Designing a minibinder against a bacterial plasmid stabilization system protein

The surface our binder covers is mostly helical, with a strand along one edge, and it mixes hydrophobic side chains with negatively charged glutamates. It belongs to a bacterial plasmid stabilization system protein, and the binder is a minibinder of 65 residues. Every structure and every verdict on binding here comes from computation rather than experiment.

The target, possibly one domain of the full protein: MLEIKEVIVSQFAEDDLNEIVGYYLSLSQNYVENIISEFEINVMSLQQYPKRGRVIPELERQGISQYRELIQGYYRIVYEISEDTVIVHTIIDGRRNFEDIIISKLSRYYGNKI

The starting binder: QEERARANNLFGIRIGFLLHLIRQGKSEEEIEALMREYGNDPAKLSPFFDIREEDGELVLIPRPQ

The two are predicted to dock like this:
Amino acid sequence: MLEIKEVIVSQFAEDDLNEIVGYYLSLSQNYVENIISEFEINVMSLQQYPKRGRVIPELERQGISQYRELIQGYYRIVYEISEDTVIVHTIIDGRRNFEDIIISKLSRYYGNKI
Amino acid sequence: QEERARANNLFGIRIGFLLHLIRQGKSEEEIEALMREYGNDPAKLSPFFDIREEDGELVLIPRPQ
């Protein structure tokens, strides 16, 4: 049984969340509150259920299998299991060019270590 | 009614503070400034919250204004 000791939300993922907040706050405070609350619940669930998210199909097709996702509305929460730690890397609007965006973001954040 | 947030790490504390500021009607610019100044240091949040530990989690209880 995999025992996760820590769930880390990277600064990049927090920046992504803040961008969503900044875009929607003036449009609907209630929507923003729900997004934030749901995001926290989903992320914290990964401590008990780290493999509940599927391997990201777009990356797996390219031979990249360490990244998993949770789906929250239109957003895809990208995370990785590294030993006993879950790392949430980024949040991406799944309606956009997800494959290009995820590759660009991970390359930019971590260099060419996709 | 008392608004409570639960956290077991710095991220959870920052989210609780963020929600608190949003619920107070702060602007995006005010939120950004307050999160930058206070959101990365739980010790600085005591003016805003009574912080308790329950069942291995931190519970943030907003202080009255």

At the start, the binder's first helix lays Phe11, Ile15, Leu18, Leu19 and Ile22 against the target, while its Arg14 and Arg23 form salt bridges with target Glu14 and Glu33, respectively. Each mutant is made from, and compared with, the best design so far, which we call the working design.

Can you tell me if p.Ile15Trp compromises binding? It doesn't; it is predicted to strengthen it. In the first helix, binder Ile15 rests against target Ile36 and Glu40. Tryptophan keeps Glu40, reaches target Val9, Leu17, Phe39 and Val43, and both touches and hydrogen bonds to Glu14. Nearby, binder Phe11 trades target Glu14 and Phe39 for Val7 and Val43. The large indole probably fills a hydrophobic patch while offering its NH to the acid at the rim. This mutant becomes the working design.

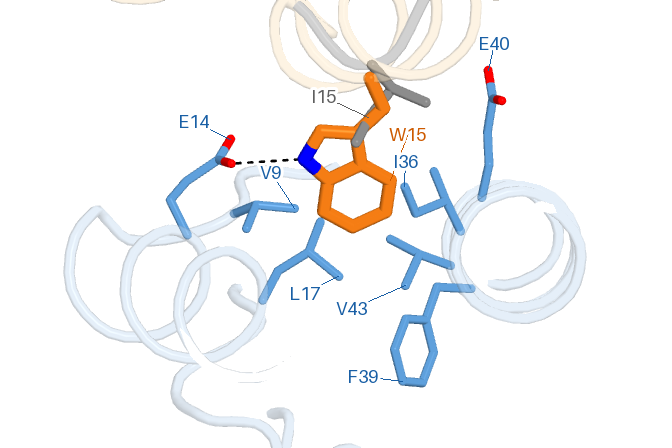
The p.Ile15Trp edit, old side chain gray and new orange, with target residues including Val9, Glu14, Leu17 and Phe39 in blue. In every panel, a dashed line is a polar contact in that particular model; a bond that most other predictions lack is treated as absent in the text.

How does p.Glu28Val compare with the working design in affinity? The prediction is a close match. In the second helix, binder Glu28 touches target Gly22, whereas valine meets Leu25, Ser26 and Gln29 in a shifted pose. Binder Arg14 and Trp15 pick up target Asn18, but Arg14 loses its salt bridge and binder Phe11 loses some packing. The gains and losses may cancel, and we keep Glu28.

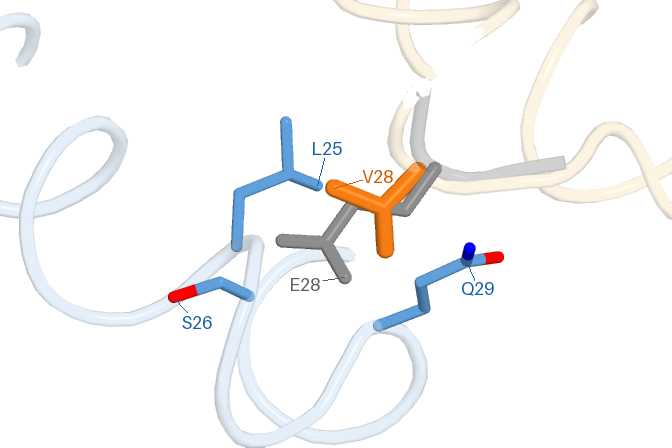
The p.Glu28Val edit with target Leu25, Ser26 and Gln29.

Is p.Gln1Arg predicted to be an improvement on the working design? No, the two are roughly equal. Neither side chain makes a lasting target contact from this loop at the binder's amino terminus, so the added charge presumably has nothing to pair with. Gln1 stays.

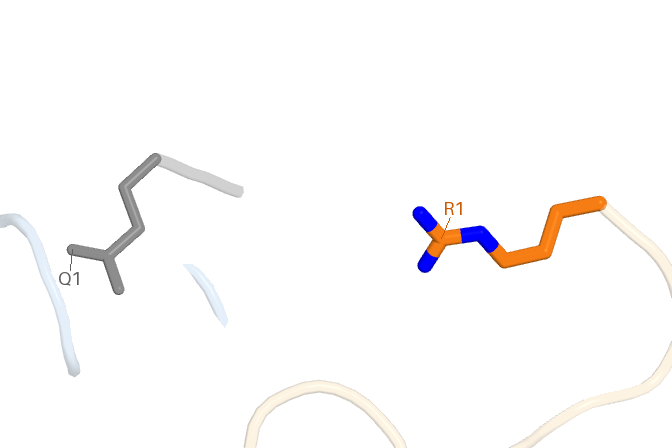
The p.Gln1Arg edit, with no target residue close enough to draw.

Is p.Ile22Lys a gain or a loss for binding, in your view? It is a large predicted loss. Late in the first helix, binder Ile22 nestles among target Leu25, Gln29 and Glu33, with a backbone hydrogen bond to Gln29. The lysine mutant cannot be placed reliably on the target. Despite the nearby glutamate, this spot seems to want a hydrophobic side chain, perhaps because a charge is costly to bury. We keep Ile22.

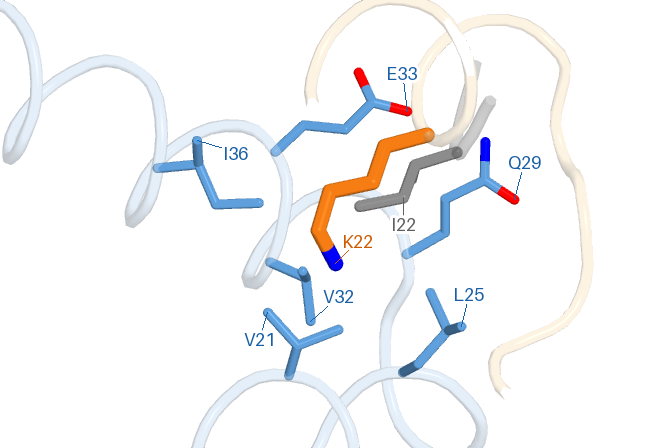
The p.Ile22Lys edit amid target residues including Leu25, Gln29 and Glu33.

Does the mutant carrying p.Trp15Ile and p.Leu19Ile show enhanced affinity? No, its computed affinity is greatly diminished, and no dependable binding arrangement emerges. The first edit removes the tryptophan's broad contacts, while the second reshapes a first-helix residue lying against target Glu33 and Ile36. We have already seen isoleucine do less well at binder position 15, but the share owed to Ile19 is not isolated. Neither edit is kept.

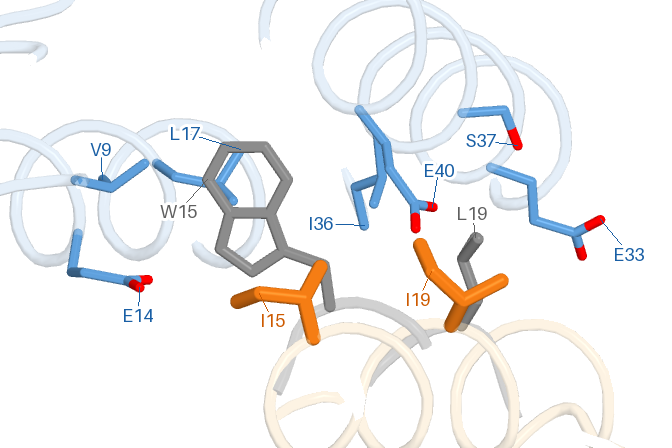
The p.Trp15Ile and p.Leu19Ile edits with target residues including Glu14, Leu17, Glu33 and Ile36.

Would p.Arg6Val hurt how this binder sticks to the target? No, it is expected to have no real effect. Position 6, in the binder's first strand, has no steady partner on the target as either arginine or valine, which probably explains the indifference. The working design is unchanged.

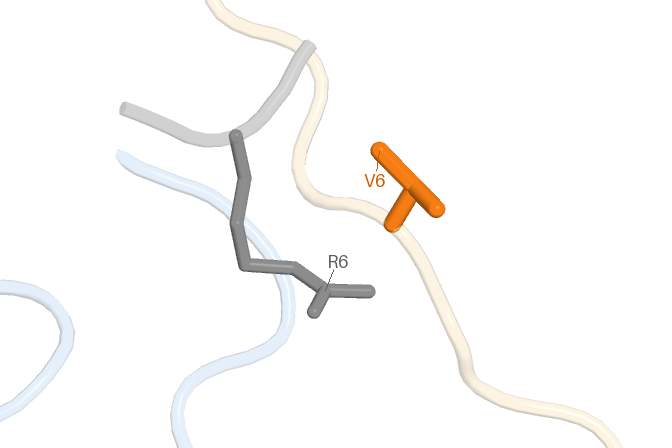
The p.Arg6Val edit, with no target residue within drawing range.

Can you tell me if p.Leu19Gln compromises binding? Yes, predicted binding is badly compromised. Binder Leu19 lies against target Glu33 and Ile36, and with glutamine the complex has no trustworthy arrangement. A neutral, polar amide may cover Ile36 poorly while offering too little in return. Leu19 remains in the working design.

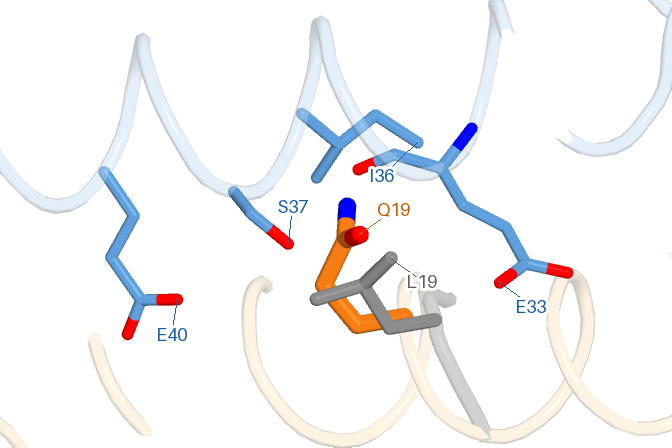
The p.Leu19Gln edit with target Glu33, Ile36, Ser37 and Glu40.

How does a mutant with p.Ile22Asp and p.Lys26Val compare with the working design? Its predicted affinity falls far short, and its placement is uncertain. Binder Lys26, in a loop, only grazes target Leu25, whereas Ile22 is well engaged. A short, negative aspartate beside target Leu25 and Glu33 is the natural suspect, but the edits come together and we cannot divide the blame. Both are dropped.

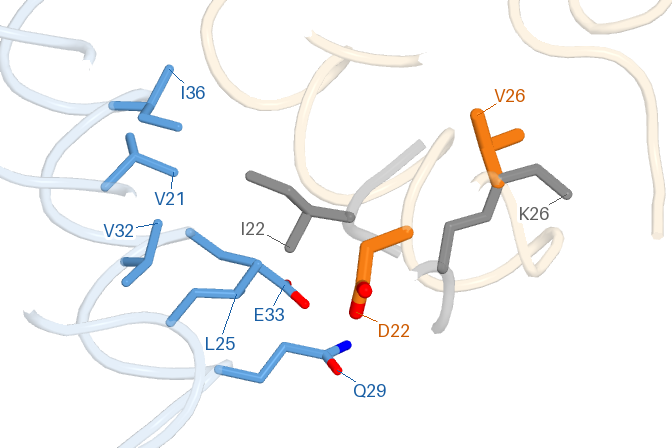
The p.Ile22Asp and p.Lys26Val edits with target residues including Leu25, Gln29 and Glu33.

Would you expect p.Phe11Arg to improve on the working design? No, the prediction is a step backward. Binder Phe11 sits on target Val7, Val9, Val43 and Met44, an entirely hydrophobic group. The arginine mutant has no reliable placement to inspect, but a charged side chain is plausibly a poor substitute for an aromatic ring in such company. Phe11 stays.

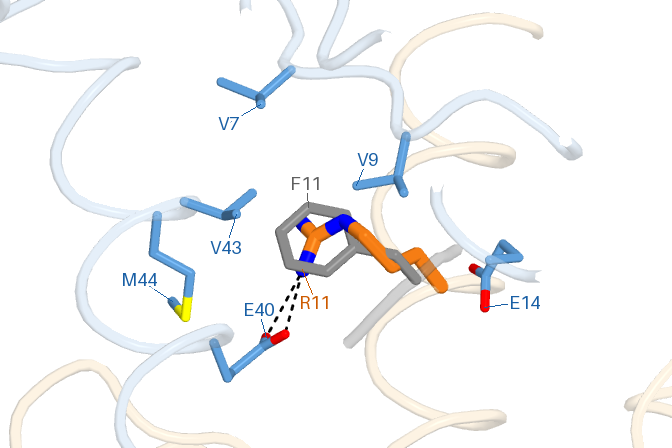
The p.Phe11Arg edit with target residues including Val7, Val9, Val43 and Met44.

Would you call p.Ile22Arg a gain or a loss for binding? It is computed to be a heavy loss. The fit of binder Ile22 against target Leu25, Gln29 and Glu33 gives way to an unsettled complex. Arginine fares as lysine does, suggesting that a possible attraction to Glu33 cannot replace compact hydrophobic packing. We set it aside.

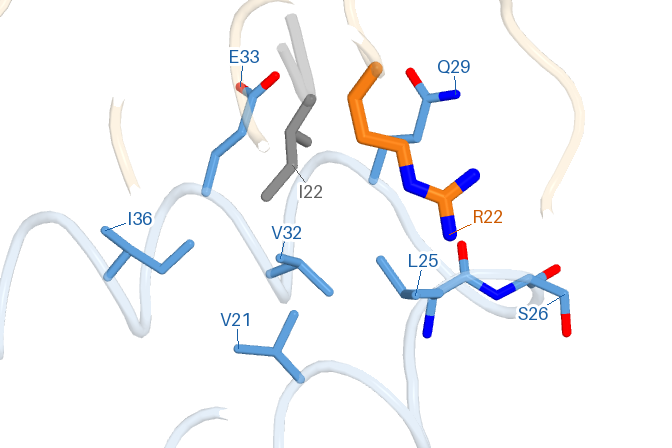
The p.Ile22Arg edit with target residues including Val21, Leu25, Gln29 and Glu33.

Does combining p.Arg23Glu with p.Glu28Asn enhance affinity? No, modelled affinity is sharply diminished, with no convincing pose. Binder Arg23, in the first helix, forms a salt bridge with target Glu33, so glutamate there would turn attraction into repulsion. The other edit alters the binder residue touching target Gly22. Charge reversal is the likelier cause, though this pair alone cannot show it. Neither edit goes forward.

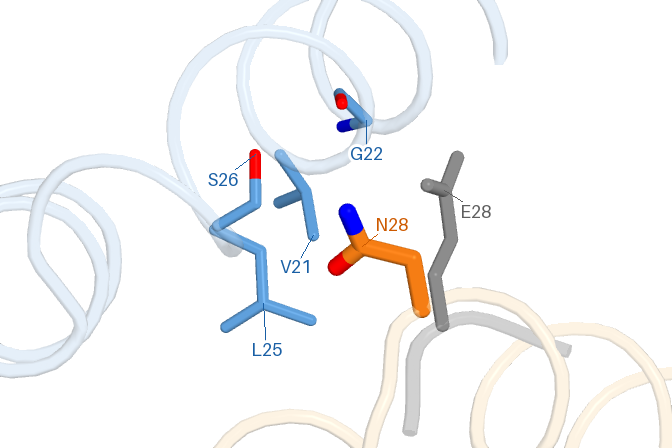
The p.Glu28Asn edit with target Val21, Gly22, Leu25 and Ser26.

Would p.Arg23Tyr hurt the binder's hold on the target? Yes, it is predicted to hurt a great deal, and where the mutant sits is unclear. Tyrosine offers bulk and a hydroxyl, but it cannot reproduce the salt bridge from binder Arg23 to target Glu33. That charge pairing therefore seems important, and we keep Arg23.

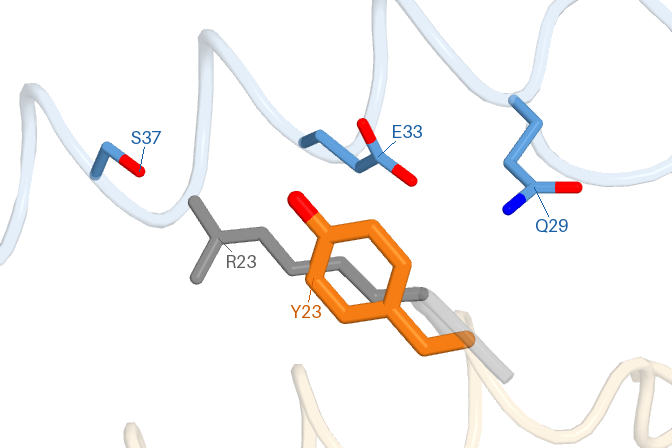
The p.Arg23Tyr edit with target Gln29, Glu33 and Ser37.

Can you tell me if p.Leu19Lys compromises binding? It doesn't; predicted binding is much stronger. Lysine gives up leucine's contact with target Glu33 but still lies against Ile36, and it adds a hydrogen bond to Ser37 and a salt bridge with Glu40. Its long carbon chain seems to supply the packing while its charged tip reaches polar partners, a combination glutamine cannot match. Elsewhere, binder Trp15 exchanges target Val43 for Ile36, and binder Glu57 hydrogen bonds to target Ser37 while coming close to the like-charged Glu40. This mutant is now the working design.

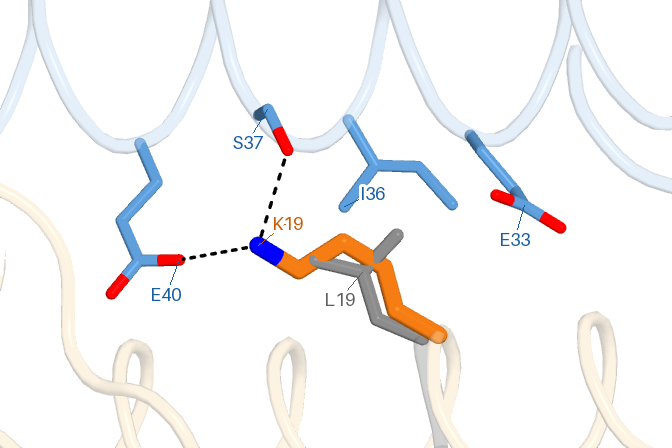
The p.Leu19Lys edit with target Glu33, Ile36, Ser37 and Glu40.

How does p.Trp15Tyr together with p.Glu57His compare in affinity? It is predicted to fall short of the working design. Tyrosine keeps target Leu17 and Ile36 and hydrogen bonds to Asn18, but lacks tryptophan's contacts with Val9, Glu14, Phe39 and Glu40. In the binder's third strand, residue 57 leaves target Ser37 and Glu40 for Met44. The pose shifts, taking binder Phe11 off target Val7 and Val9 and breaking binder Arg14's salt bridge. The smaller ring may anchor the helix less well, but either edit could be responsible, and we keep neither.

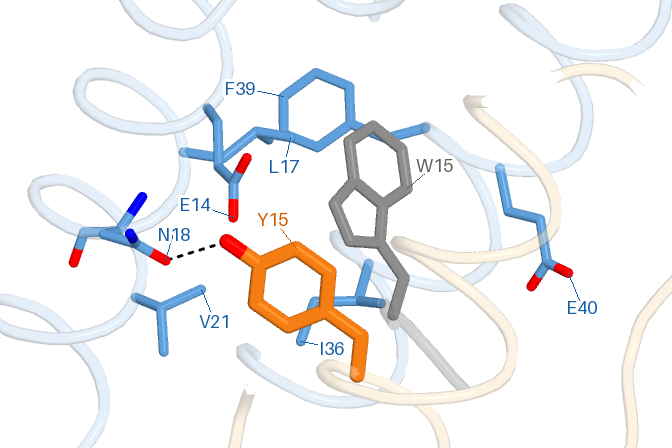
The p.Trp15Tyr edit with target residues including Glu14, Leu17, Asn18 and Ile36.

Is the pairing of p.Ile22Lys and p.Asp55Leu predicted to be an improvement? No, it is a long step backward, without a credible pose. Binder Asp55, in a loop, only brushes target Ile41. Replacing binder Ile22 with lysine has already done comparable harm alone, so disrupted packing around target Leu25 and Gln29 could account for the result. Both edits are discarded.

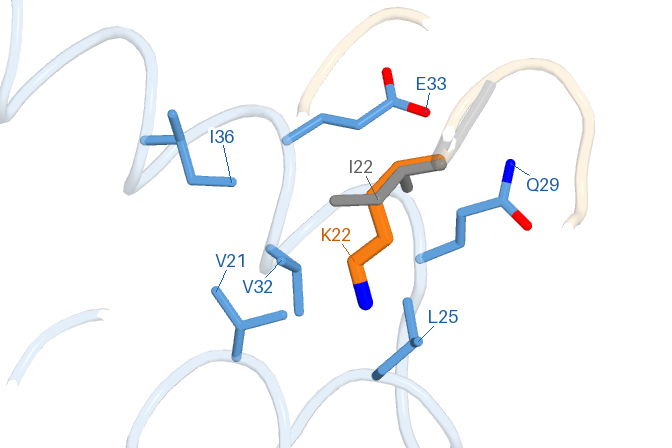
The p.Ile22Lys edit with target residues including Leu25, Gln29, Val32 and Glu33.

Is p.Lys19Val, in your view, a gain or a loss? It is a large loss in predicted binding, and the binder's position becomes uncertain. Valine has neither the reach nor the amine that binder Lys19 offers target Ser37 and Glu40. Since leucine is tolerated here, valine may also be too short to cover target Ile36, or its branching near the backbone may suit the helix poorly. Lys19 stays.

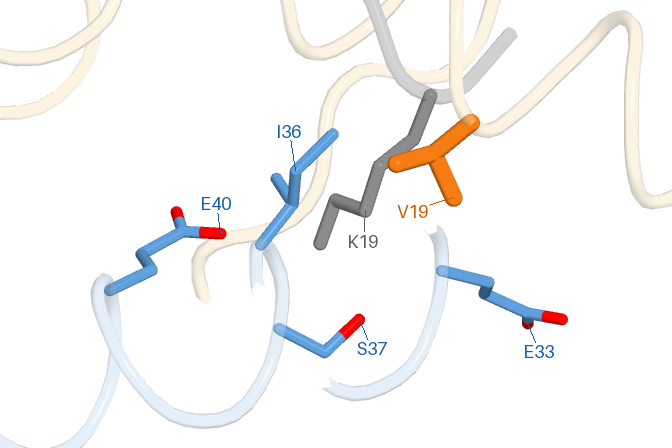
The p.Lys19Val edit with target Glu33, Ile36, Ser37 and Glu40.

Does the mutant with p.Gly16Ile and p.Asp55Lys show enhanced affinity? Yes, its computed affinity is enhanced. Binder position 16, in the first helix, has no steady target contact before or after, and position 55 loses its faint touch on target Ile41. Binder Glu57 no longer crowds target Glu40, but its hydrogen bond to Ser37 disappears, as does binder Lys19's salt bridge. These contacts do not readily explain the gain. Replacing glycine may steady the helix, and lysine may suit an acidic surface, but neither edit is tested alone. Both enter the working design.

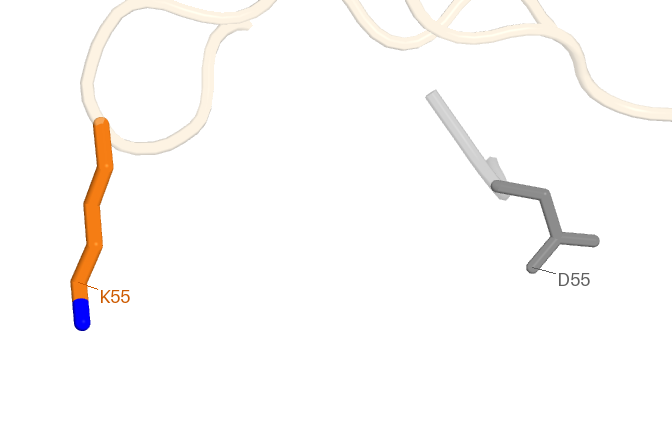
The p.Asp55Lys edit, with no target residue near enough to draw.

Would p.Glu28Asn hurt how the binder sticks? No, the prediction shows little effect. Binder Glu28's contact with target Gly22 becomes a light brush past Val21, Gly22 and Leu25. Binder Lys19 regains its salt bridge with target Glu40 without a net benefit, so that bridge may be only part of lysine's value. Although the background differs, the result also points toward p.Arg23Glu as the harmful half of the earlier pair. We keep Glu28.

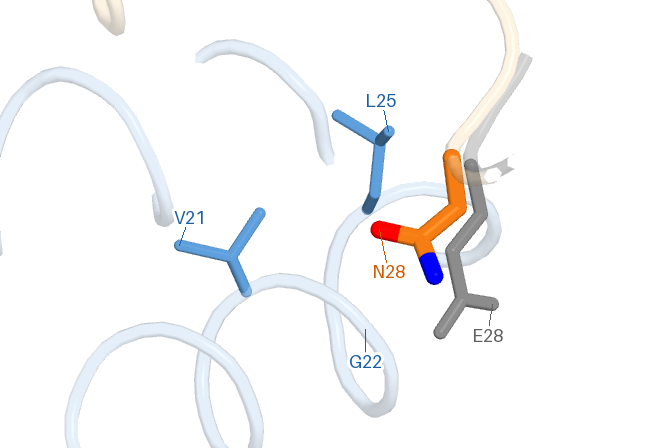
The p.Glu28Asn edit with target Val21, Gly22 and Leu25.

Can you tell me if p.Ile31Tyr compromises binding? Yes, modelled binding suffers severely. Binder Ile31, in the second helix, scarcely reaches target Leu25, and tyrosine makes no lasting target contact. Binder Ile22, however, loses its backbone hydrogen bond to target Gln29. That is little visible change for so large a drop, though the bulky ring may disturb how the binder's own helices fit together. Ile31 stays.

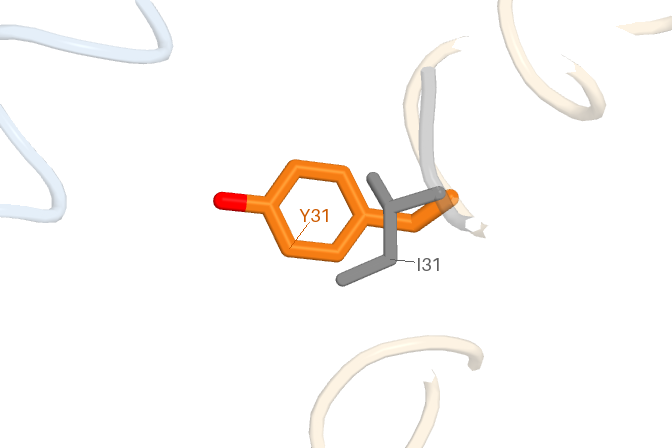
The p.Ile31Tyr edit, with no target residue close enough to show.

The best design of the series carries p.Ile15Trp, p.Gly16Ile, p.Leu19Lys and p.Asp55Lys. It ranks far above the start in predicted binding, and its interface is modelled with confidence.

Its sequence: QEERARANNLFGIRWIFLKHLIRQGKSEEEIEALMREYGNDPAKLSPFFDIREEKGELVLIPRPQ

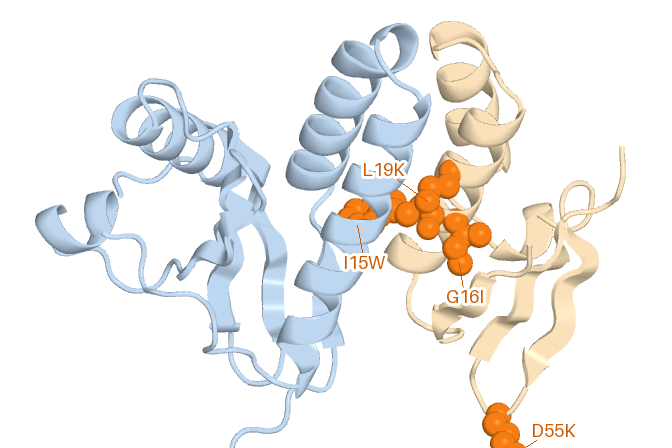
The whole final complex, target pale blue and binder pale orange, with side chains that differ from the start as orange spheres.

So what does this target want from a binder? The predictions favor a helix that covers its hydrophobic patches and offers partners to the glutamates beside them. On the binder, that means an aromatic Phe11 against target Val7, Val9, Val43 and Met44, and a large Trp15 spanning target Val9, Leu17, Ile36 and Phe39 while hydrogen bonding to Glu14. Binder position 19 does best with lysine, long enough to lie across target Ile36 and reach Ser37 near Glu40. Binder position 22 favors hydrophobic isoleucine beside target Leu25 and Gln29, and position 23 favors a positive arginine opposite target Glu33. Binder Arg14 and Leu18 also engage target Glu14 and Ile36, respectively, though neither is varied here.

The predictions argue against a charge at binder position 22, arginine at 11, giving up Trp15 or Arg23, glutamine or valine at 19, and tyrosine at 31. They are largely indifferent to the single edits tried at 1, 6 and 28. They also favor Ile16 and Lys55 as a pair, a reminder that residues without a steady target contact can still influence predicted binding.